Client: A glutamate on a helix, flanked by nonpolar residues, stands out at this site. The target is a dinitrogenase iron-molybdenum cofactor biosynthesis domain-containing protein from Syntrophomonadaceae, and the binder is a nanobody, numbered sequentially along its chain.

Target: MSKKIAVCSADSTPSSPVEGRFGRCKCFMLWDPETKQYEPLANTGPEAEHGAGTGAVQALIRNNVGMVISQRVGPKAYAALEVAGIKVFAGAGGKTVEEARQSYEAGELHELLTPNA

Starting nanobody: QVQLQESGGGLVQPGGSLRLSCAASGFTISSFNMYWVRQAPEKGLEWVSTIMGREGNTYYKDSVKGRFTVSRDNAKNTLYLQMNSLKPEDAAQYYCAAGIRRGSGREMYRGQGTQVTVSS

In silico complex, binder last:
């Protein structure tokens, strides 16, 4: 079963700009490689660990996400992603969600191996 | 051969304390980020605490900050979690974990865990 690709997004469409900071990501655009469709997943502030991003990681786990596209990830969020087995890719600055996903599939993004925020 | 072995779990009353240990072999714990994670029945795996590799900076889930302390003894290659003021919601199987770099990627290792039960 293929895992989904989550793109940190400023808005809820594939044409939305990538949100560069994982901790400020208000929406994940989930790409399902089996259906080839996007599904928005709201990342609202009411989660118990608002601003830290760990509540967001639980939502990603529940939605079968295997990797996240963002630019900057703090130590707490990175730890939560790493222990969940969710990889993080960067290098999509200035792109839309659709462009970032295409860049990932083209092998043009790089995996973050340590927090960078 | 990477191995992680947790110990120190048990039954405590609310407000009690426990100290968890994680003996590591096959790698040097100060070279990699080490984590404590936990899993309660019917819940997903939840990050609890981090100690960063060489720098030794520590980070905590908000709900445990001020109550839990992660530390390590590099000479014994052992990670610790001191848990004070325990609450029923802290009851879980606790695991230590390491993100070990292999080539250009990273592999996640986790022990078998130790059970923490909090009840009156």
């Amino acid at each position: 079963m293929s895992k989904k690709i989550a793109v940190c997004s400023a808005d809820s469409t594939p044409s939305s700009p990538v949100e560069g900071r994982f901790g400020r990501c208000k929406c994940f655009m989930l790409w399902d490689p089996e259906t080839k469709q996007y599904e928005p997943l709201a990342n609202t502030g009411p989660e118990a660990e608002h601003g830290a991003g760990t509540g967001a990681v639980q939502a990603l786990i529940r939605n079968n996400v295997g990797m996240v596209i963002s630019q900057r990830v703090g130590p707490k969020a990175y730890a939560a992603l790493e222990v969940a087995g969710i990889k993080v890719f960067a290098g999509a600055g200035g792109k839309t969600v659709e462009e970032a996903r295409q860049s990932y599939e083209a092998g043009e993004l790089h995996e973050l191996l340590t927090p960078n925020a | 051969q990477v191995q992680l072995q947790e110990s120190g779990g048990g039954l405590v009353q609310p407000g009690g304390s426990l100290r968890l240990s994680c003996a590591a072999s096959g790698f040097t714990i100060s070279s990699f980020n080490m984590y404590w994670v936990r899993q309660a029945p019917e819940k997903g795996l939840e990050w609890v605490s981090t100690i960063m590799g060489r720098e030794g900076n520590t980070y905590y889930k908000d709900s445990v900050k001020g109550r839990f302390t992660v530390s390590r003894d590099n000479a014994k290659n052992t990670l610790y979690l001191q848990m004070n003021s325990l609450k029923p919601e802290d009851a879980a199987q606790y695991y230590c974990a390491a993100g070990i770099r292999r080539g250009s990627g990273r592999e996640m290792y986790r022990g078998q865990g130790t059970q923490v039960t909090v009840s009156s």

How do they meet?

Consultant: That glutamate, Glu82, meets the binder's Tyr35, Arg106 and Met108. The target's helical stretch from Pro75 to Val83 supplies most contacts, beside a loop running from Glu111 to Pro115. All structures and outcomes here are computed predictions, with no experimental measurement behind them.

Client: What does the first trial, S104R in CDR3, do?

Consultant: It is predicted to be tolerated, with no real gain, so the start remains the running best. Ser104 only grazes the target's Leu113, and arginine finds no lasting partner.

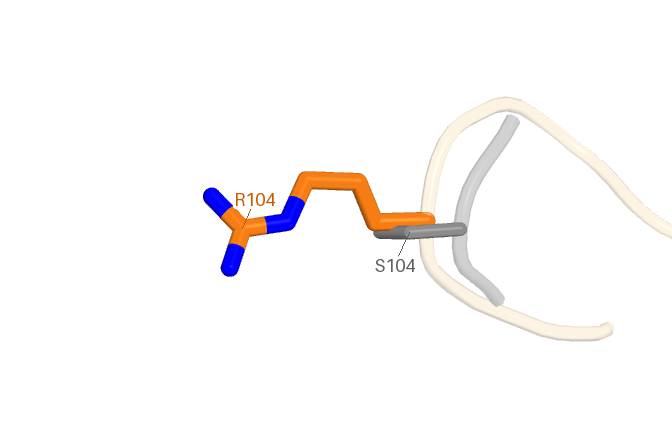
S104R, with the old side chain gray and the new one orange; target residues, blue elsewhere, are too distant to be drawn. Throughout, dashed lines are the polar contacts of just the one model drawn; the text counts only contacts that most of the models share.

Client: And R106T, further along that loop?

Consultant: This variant is predicted to bind far more weakly. Arg106 hydrogen-bonds to the target's Tyr78 and forms a salt bridge with Glu82. With threonine the nanobody has no reliable placement, perhaps because that short, branched side chain cannot replace those contacts.

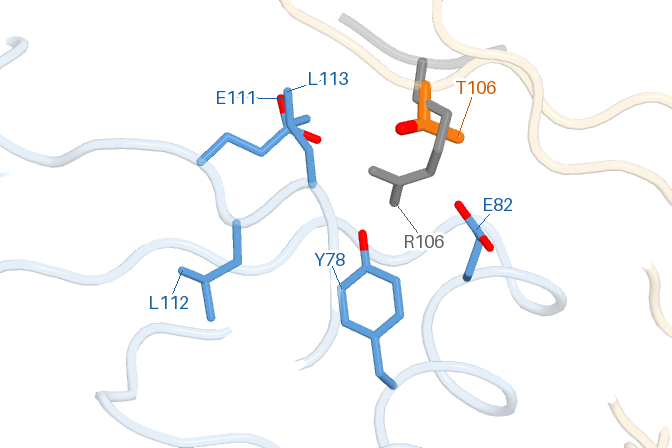
R106T laid onto the earlier design's pose, with target Tyr78, Glu82 and Leu113.

Client: What about Y59I+R106W+M108N?

Consultant: The combination is computed to be highly unfavorable. It alters Arg106 along with Tyr59, which rests on the target's Pro75, and Met108, which covers Glu82 and Val83. The new arrangement is uncertain, and no single substitution can be blamed.

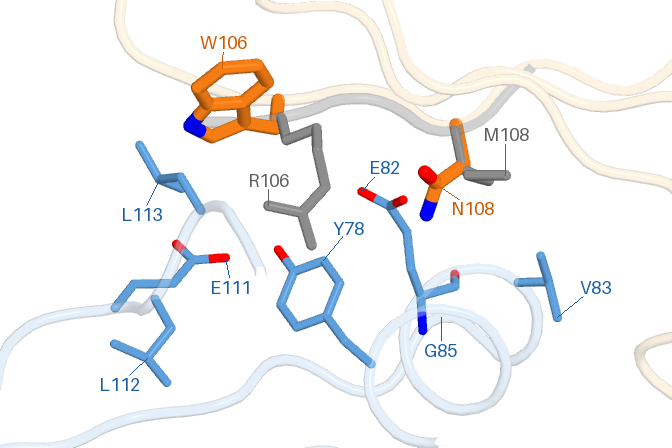
R106W+M108N laid onto the earlier design's pose, with target Tyr78, Glu82 and Val83.

Client: How does M108F fare?

Consultant: Predicted binding is about unchanged, so methionine stays. Phenylalanine lies against the same target residues, Glu82 and Val83. The binder's Leu45 gains contact with Val83 while its Tyr35 loses it, possibly an even trade.

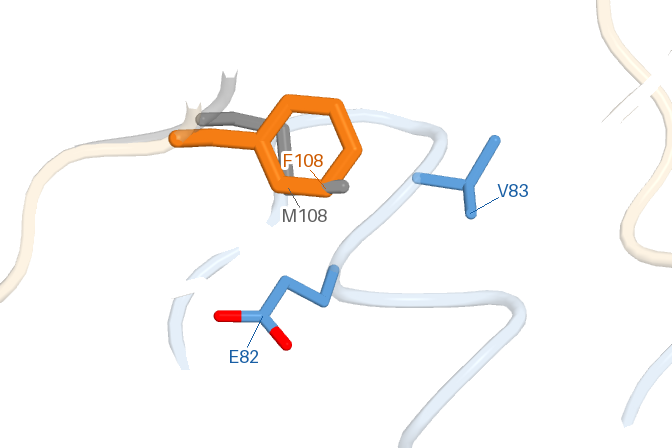
M108F beside target Glu82 and Val83.

Client: What happens with Y35I+T50Y+M108H?

Consultant: It is predicted to impair binding. Isoleucine lacks the hydroxyl through which Tyr35 bonds to the target's Glu82, tyrosine adds bulk where Thr50 skims the target's Ala79, and histidine is more polar than methionine. Any of these could matter, and the new contacts are unresolved.

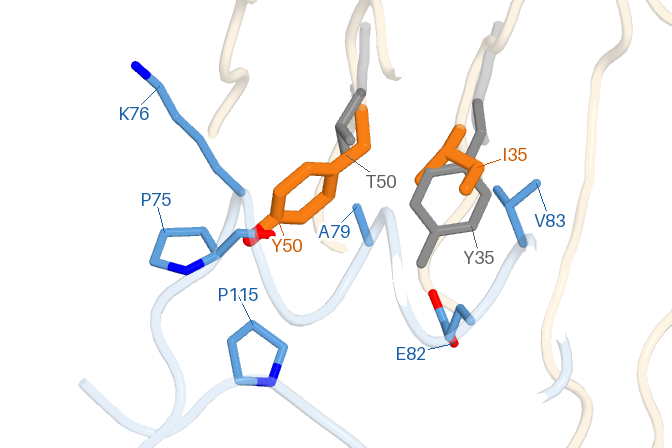
Y35I+T50Y with target Ala79, Glu82 and Val83.

Client: And R106Y?

Consultant: Tyrosine is predicted to be severely damaging, and no dependable complex emerges. It gives up arginine's salt bridge to the target's Glu82, and its rigid ring may be unable to position a replacement hydrogen bond.

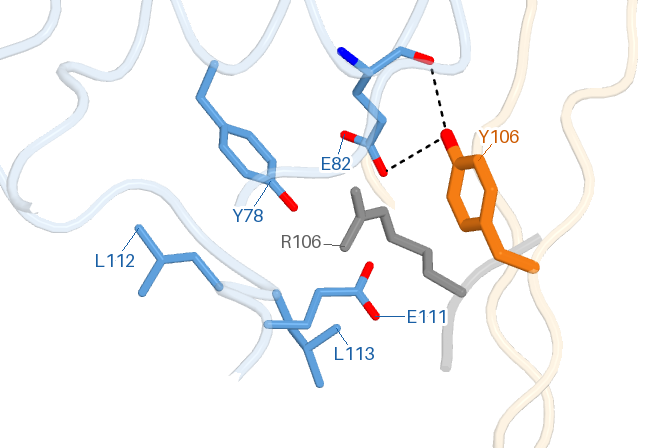
R106Y with target Tyr78, Glu82 and Leu113.

Client: What does G99K do in CDR3?

Consultant: Much weaker binding is predicted. Gly99 lies just within reach of the target's Glu82, yet offering that acid a positive charge leaves the docking unsettled. There may be no room for lysine, or the loop may need glycine's flexibility.

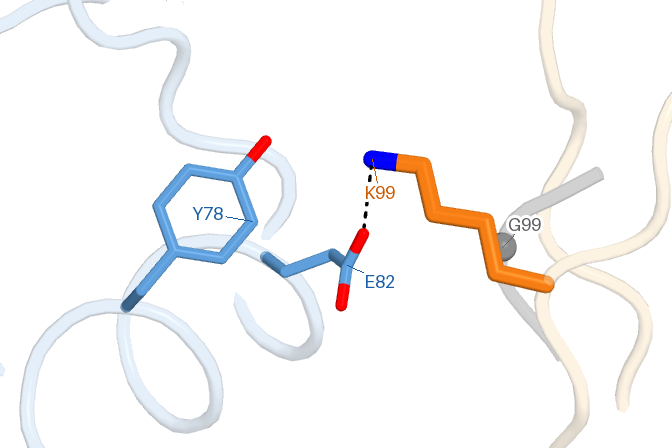
G99K with target Tyr78 and Glu82.

Client: How about Y35W+Y59T+R106K?

Consultant: Together they are computed to be strongly unfavorable, with no clear bound geometry. Lysine keeps the charge that faced the target's Glu82 but lacks arginine's branched hydrogen-bonding head. Both tyrosines against the target's helix change too, so the causes cannot be separated.

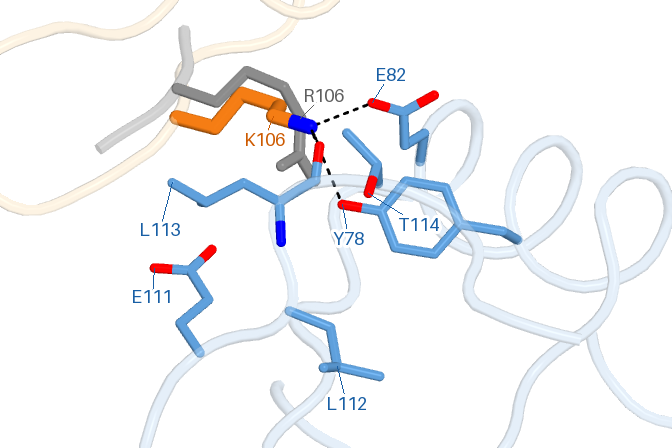
R106K with target Tyr78, Glu82 and Leu113.

Client: And Y59F alone, in CDR2?

Consultant: That design is predicted to bind more weakly, and its placement is doubtful. Phenylalanine keeps the ring that sits against the target's Pro75, so the missing hydroxyl seems to matter, although the contacts do not show why.

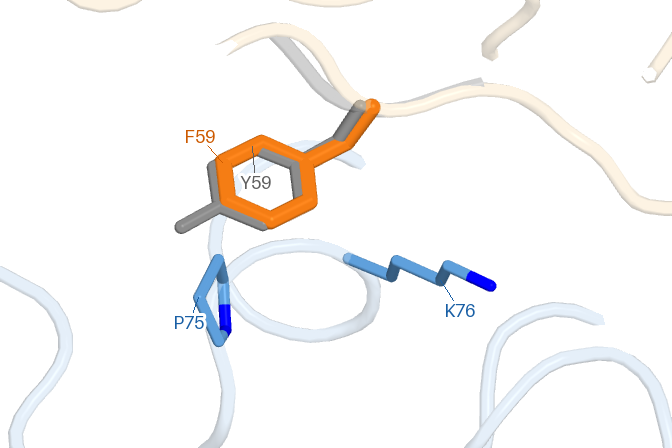
Y59F beside target Pro75 and Lys76.

Client: What comes of R106N?

Consultant: It is predicted to bind far more tightly and becomes the running best. The salt bridge goes, but Asn106 hydrogen-bonds to the target's Tyr78 and Glu82 and to the backbone of Leu113, against which it also nestles. Its own backbone bonds to the target's Lys87 and Glu111, and the binder's Asn33 gains a hydrogen bond to Thr114. The compact amide probably lets CDR3 settle against the target's loop while still holding the helix.

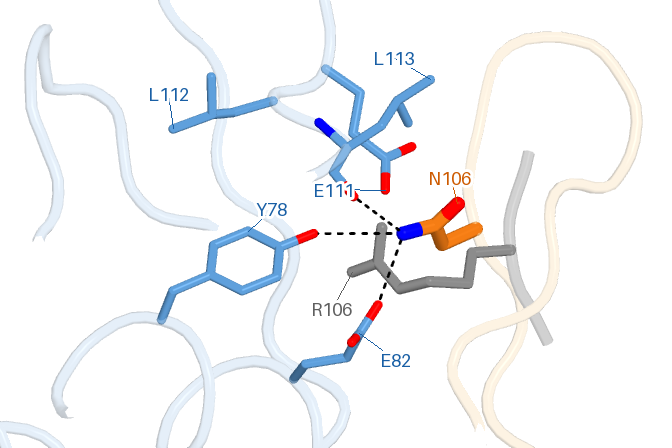
R106N with target Tyr78, Glu82, Glu111 and Leu113.

Client: On that background, what does M108L do?

Consultant: Leucine is predicted to be advantageous and is carried forward. It touches the target's Glu82 and Val83 just as methionine does, so new partners do not explain the gain. Its less flexible hydrocarbon side chain may simply fit more snugly.

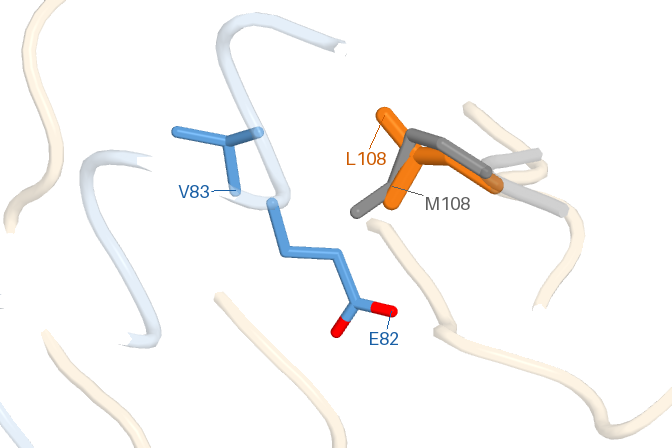
M108L beside target Glu82 and Val83.

Client: And Y35N+M52T+N106W?

Consultant: This set is predicted to impair binding greatly, leaving no trustworthy orientation. It shrinks Tyr35 at the target's helix and Met52 at the target's Pro115, and swaps the well-connected Asn106 for a bulky ring. Their separate costs are unknown.

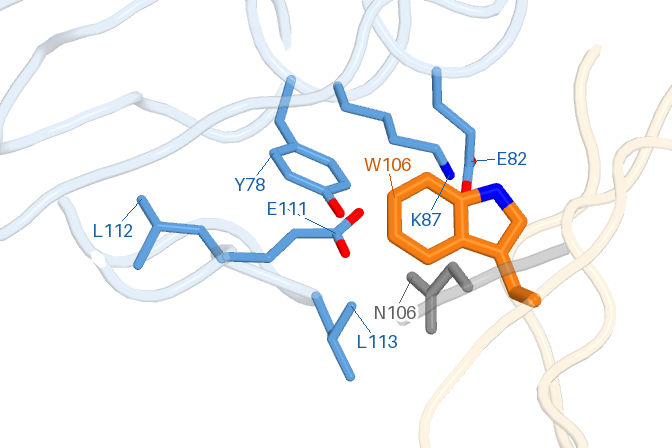
N106W with target Tyr78, Glu82, Lys87 and Leu113.

Client: What about F32N+N33R+S104H?

Consultant: The trio is computed to be favorable, and all three join the running best. In CDR1, Asn33's bond to the target's Thr114 gives way to Arg33, which leans on Tyr78, forms a salt bridge with Glu82 and hydrogen-bonds to Leu113's backbone. The binder's Asn106 loses its bond to Glu82. Before and after, position 32 has no stable contact and 104 only brushes the target's loop. Arg33 is thus a plausible contributor, but no variant isolates it.

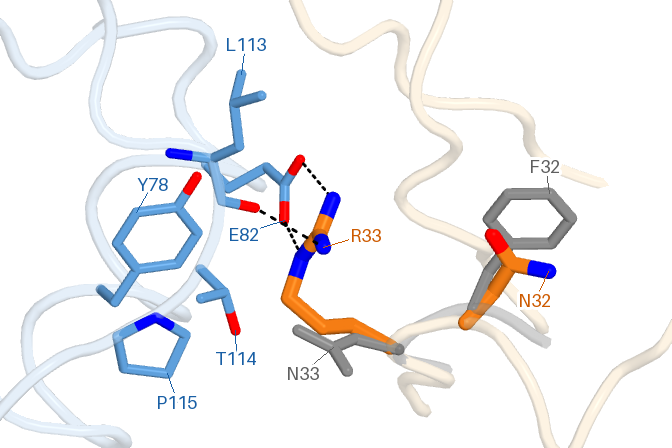
F32N+N33R with target Tyr78, Glu82, Leu113 and Thr114.

Client: How does T50K turn out in CDR2?

Consultant: It is predicted to be very damaging, with no convincing fit to the target. Thr50 makes only glancing contact with the target's Ala79. A long, charged lysine might crowd that helix or be repelled by its Lys76.

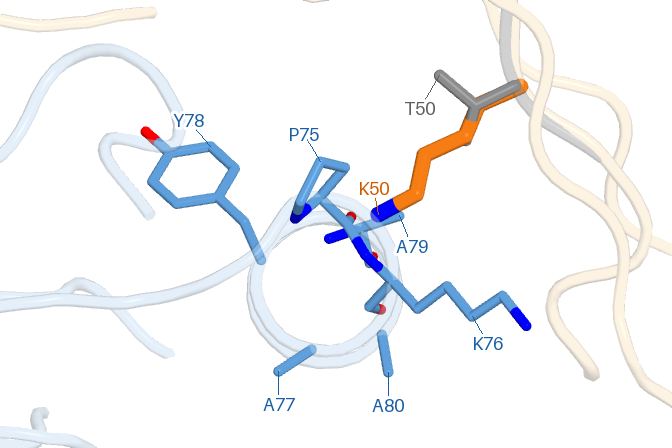
T50K laid onto the earlier design's pose, with target Lys76, Ala79 and Ala80.

Client: And N106R in this setting?

Consultant: Restoring arginine is computed to be markedly unfavorable. It still touches the target's Leu113 but makes none of asparagine's hydrogen bonds, and its original salt bridge does not return. The binder also loses packing from Arg33 to Tyr78, Met52 to Pro115 and Arg101 to Leu113. New contacts from its Arg33 to Thr114 and Trp47 to Ala80 apparently do not compensate, suggesting that the longer side chain displaces its neighbors.

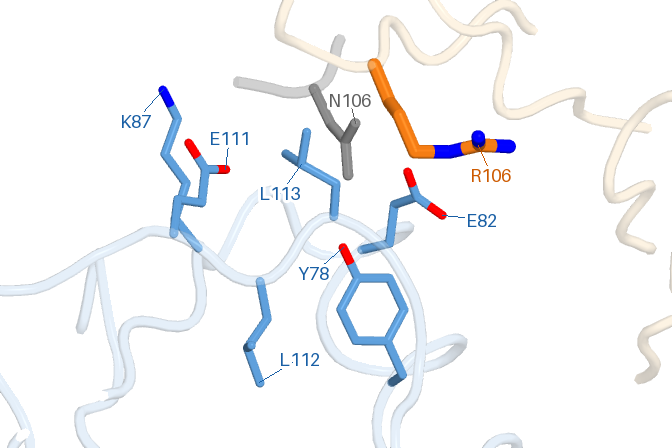
N106R with target Tyr78, Glu82, Lys87 and Leu113.

Client: What does H104Y do?

Consultant: It is predicted to be neutral, and histidine stays. Either ring merely skirts the target's Glu111 and Leu113, consistent with a position on the rim of the interface.

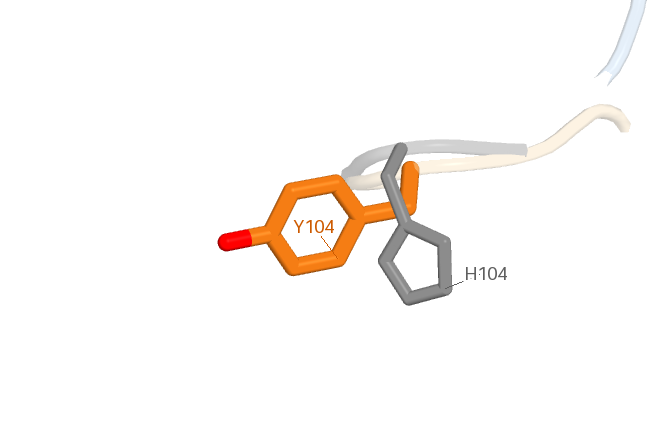
H104Y, with no target residue near enough to be drawn.

Client: And L108P?

Consultant: With proline, the nanobody is predicted to bind much more weakly, so leucine stays. Leu108 covers the target's Glu82 and Val83, whereas the variant has no well-defined binding mode. Proline's constrained backbone may distort CDR3.

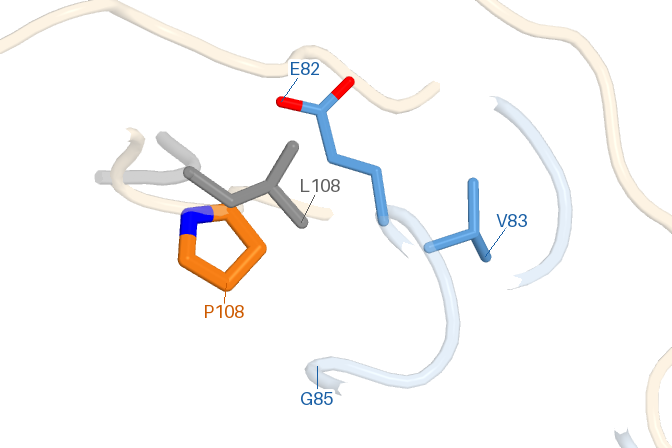
L108P with target Glu82, Val83 and Gly85.

Client: Which design ranks highest overall?

Consultant: The one carrying F32N+N33R+S104H+R106N+M108L. It is predicted to bind far more tightly than the start, with a confidently modelled interface.

Its sequence: QVQLQESGGGLVQPGGSLRLSCAASGFTISSNRMYWVRQAPEKGLEWVSTIMGREGNTYYKDSVKGRFTVSRDNAKNTLYLQMNSLKPEDAAQYYCAAGIRRGHGNELYRGQGTQVTVSS

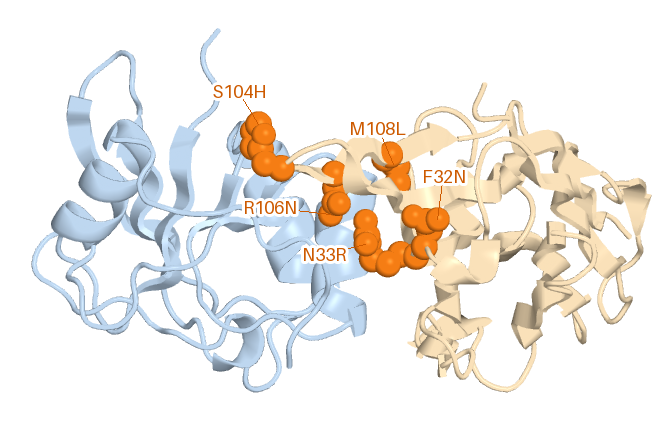
The whole final complex, with the target pale blue, the binder pale orange and side chains that differ from the start as orange spheres.

Client: So what does this target want from a binder?

Consultant: The predictions favor hydrogen bonds spanning its helix and loop, with nonpolar packing alongside. The clearest preference is asparagine at binder position 106, linking the target's Tyr78, Lys87, Glu111 and Leu113. Leucine is preferred at 108, over the target's Glu82 and Val83. The binder's Tyr35 and Arg33 give Glu82 polar partners, though both positions vary only in combinations, and tyrosine outranks phenylalanine at 59, against the target's Pro75.

The top design also keeps Met52 on the target's Pro115, and the unvaried framework residues Val37, Trp47 and Asp62 along its helix. Binder position 104 accepts varied side chains. The predictions argue against threonine, tyrosine or arginine at 106, proline at 108, and lysine in place of the small residues at 50 and 99.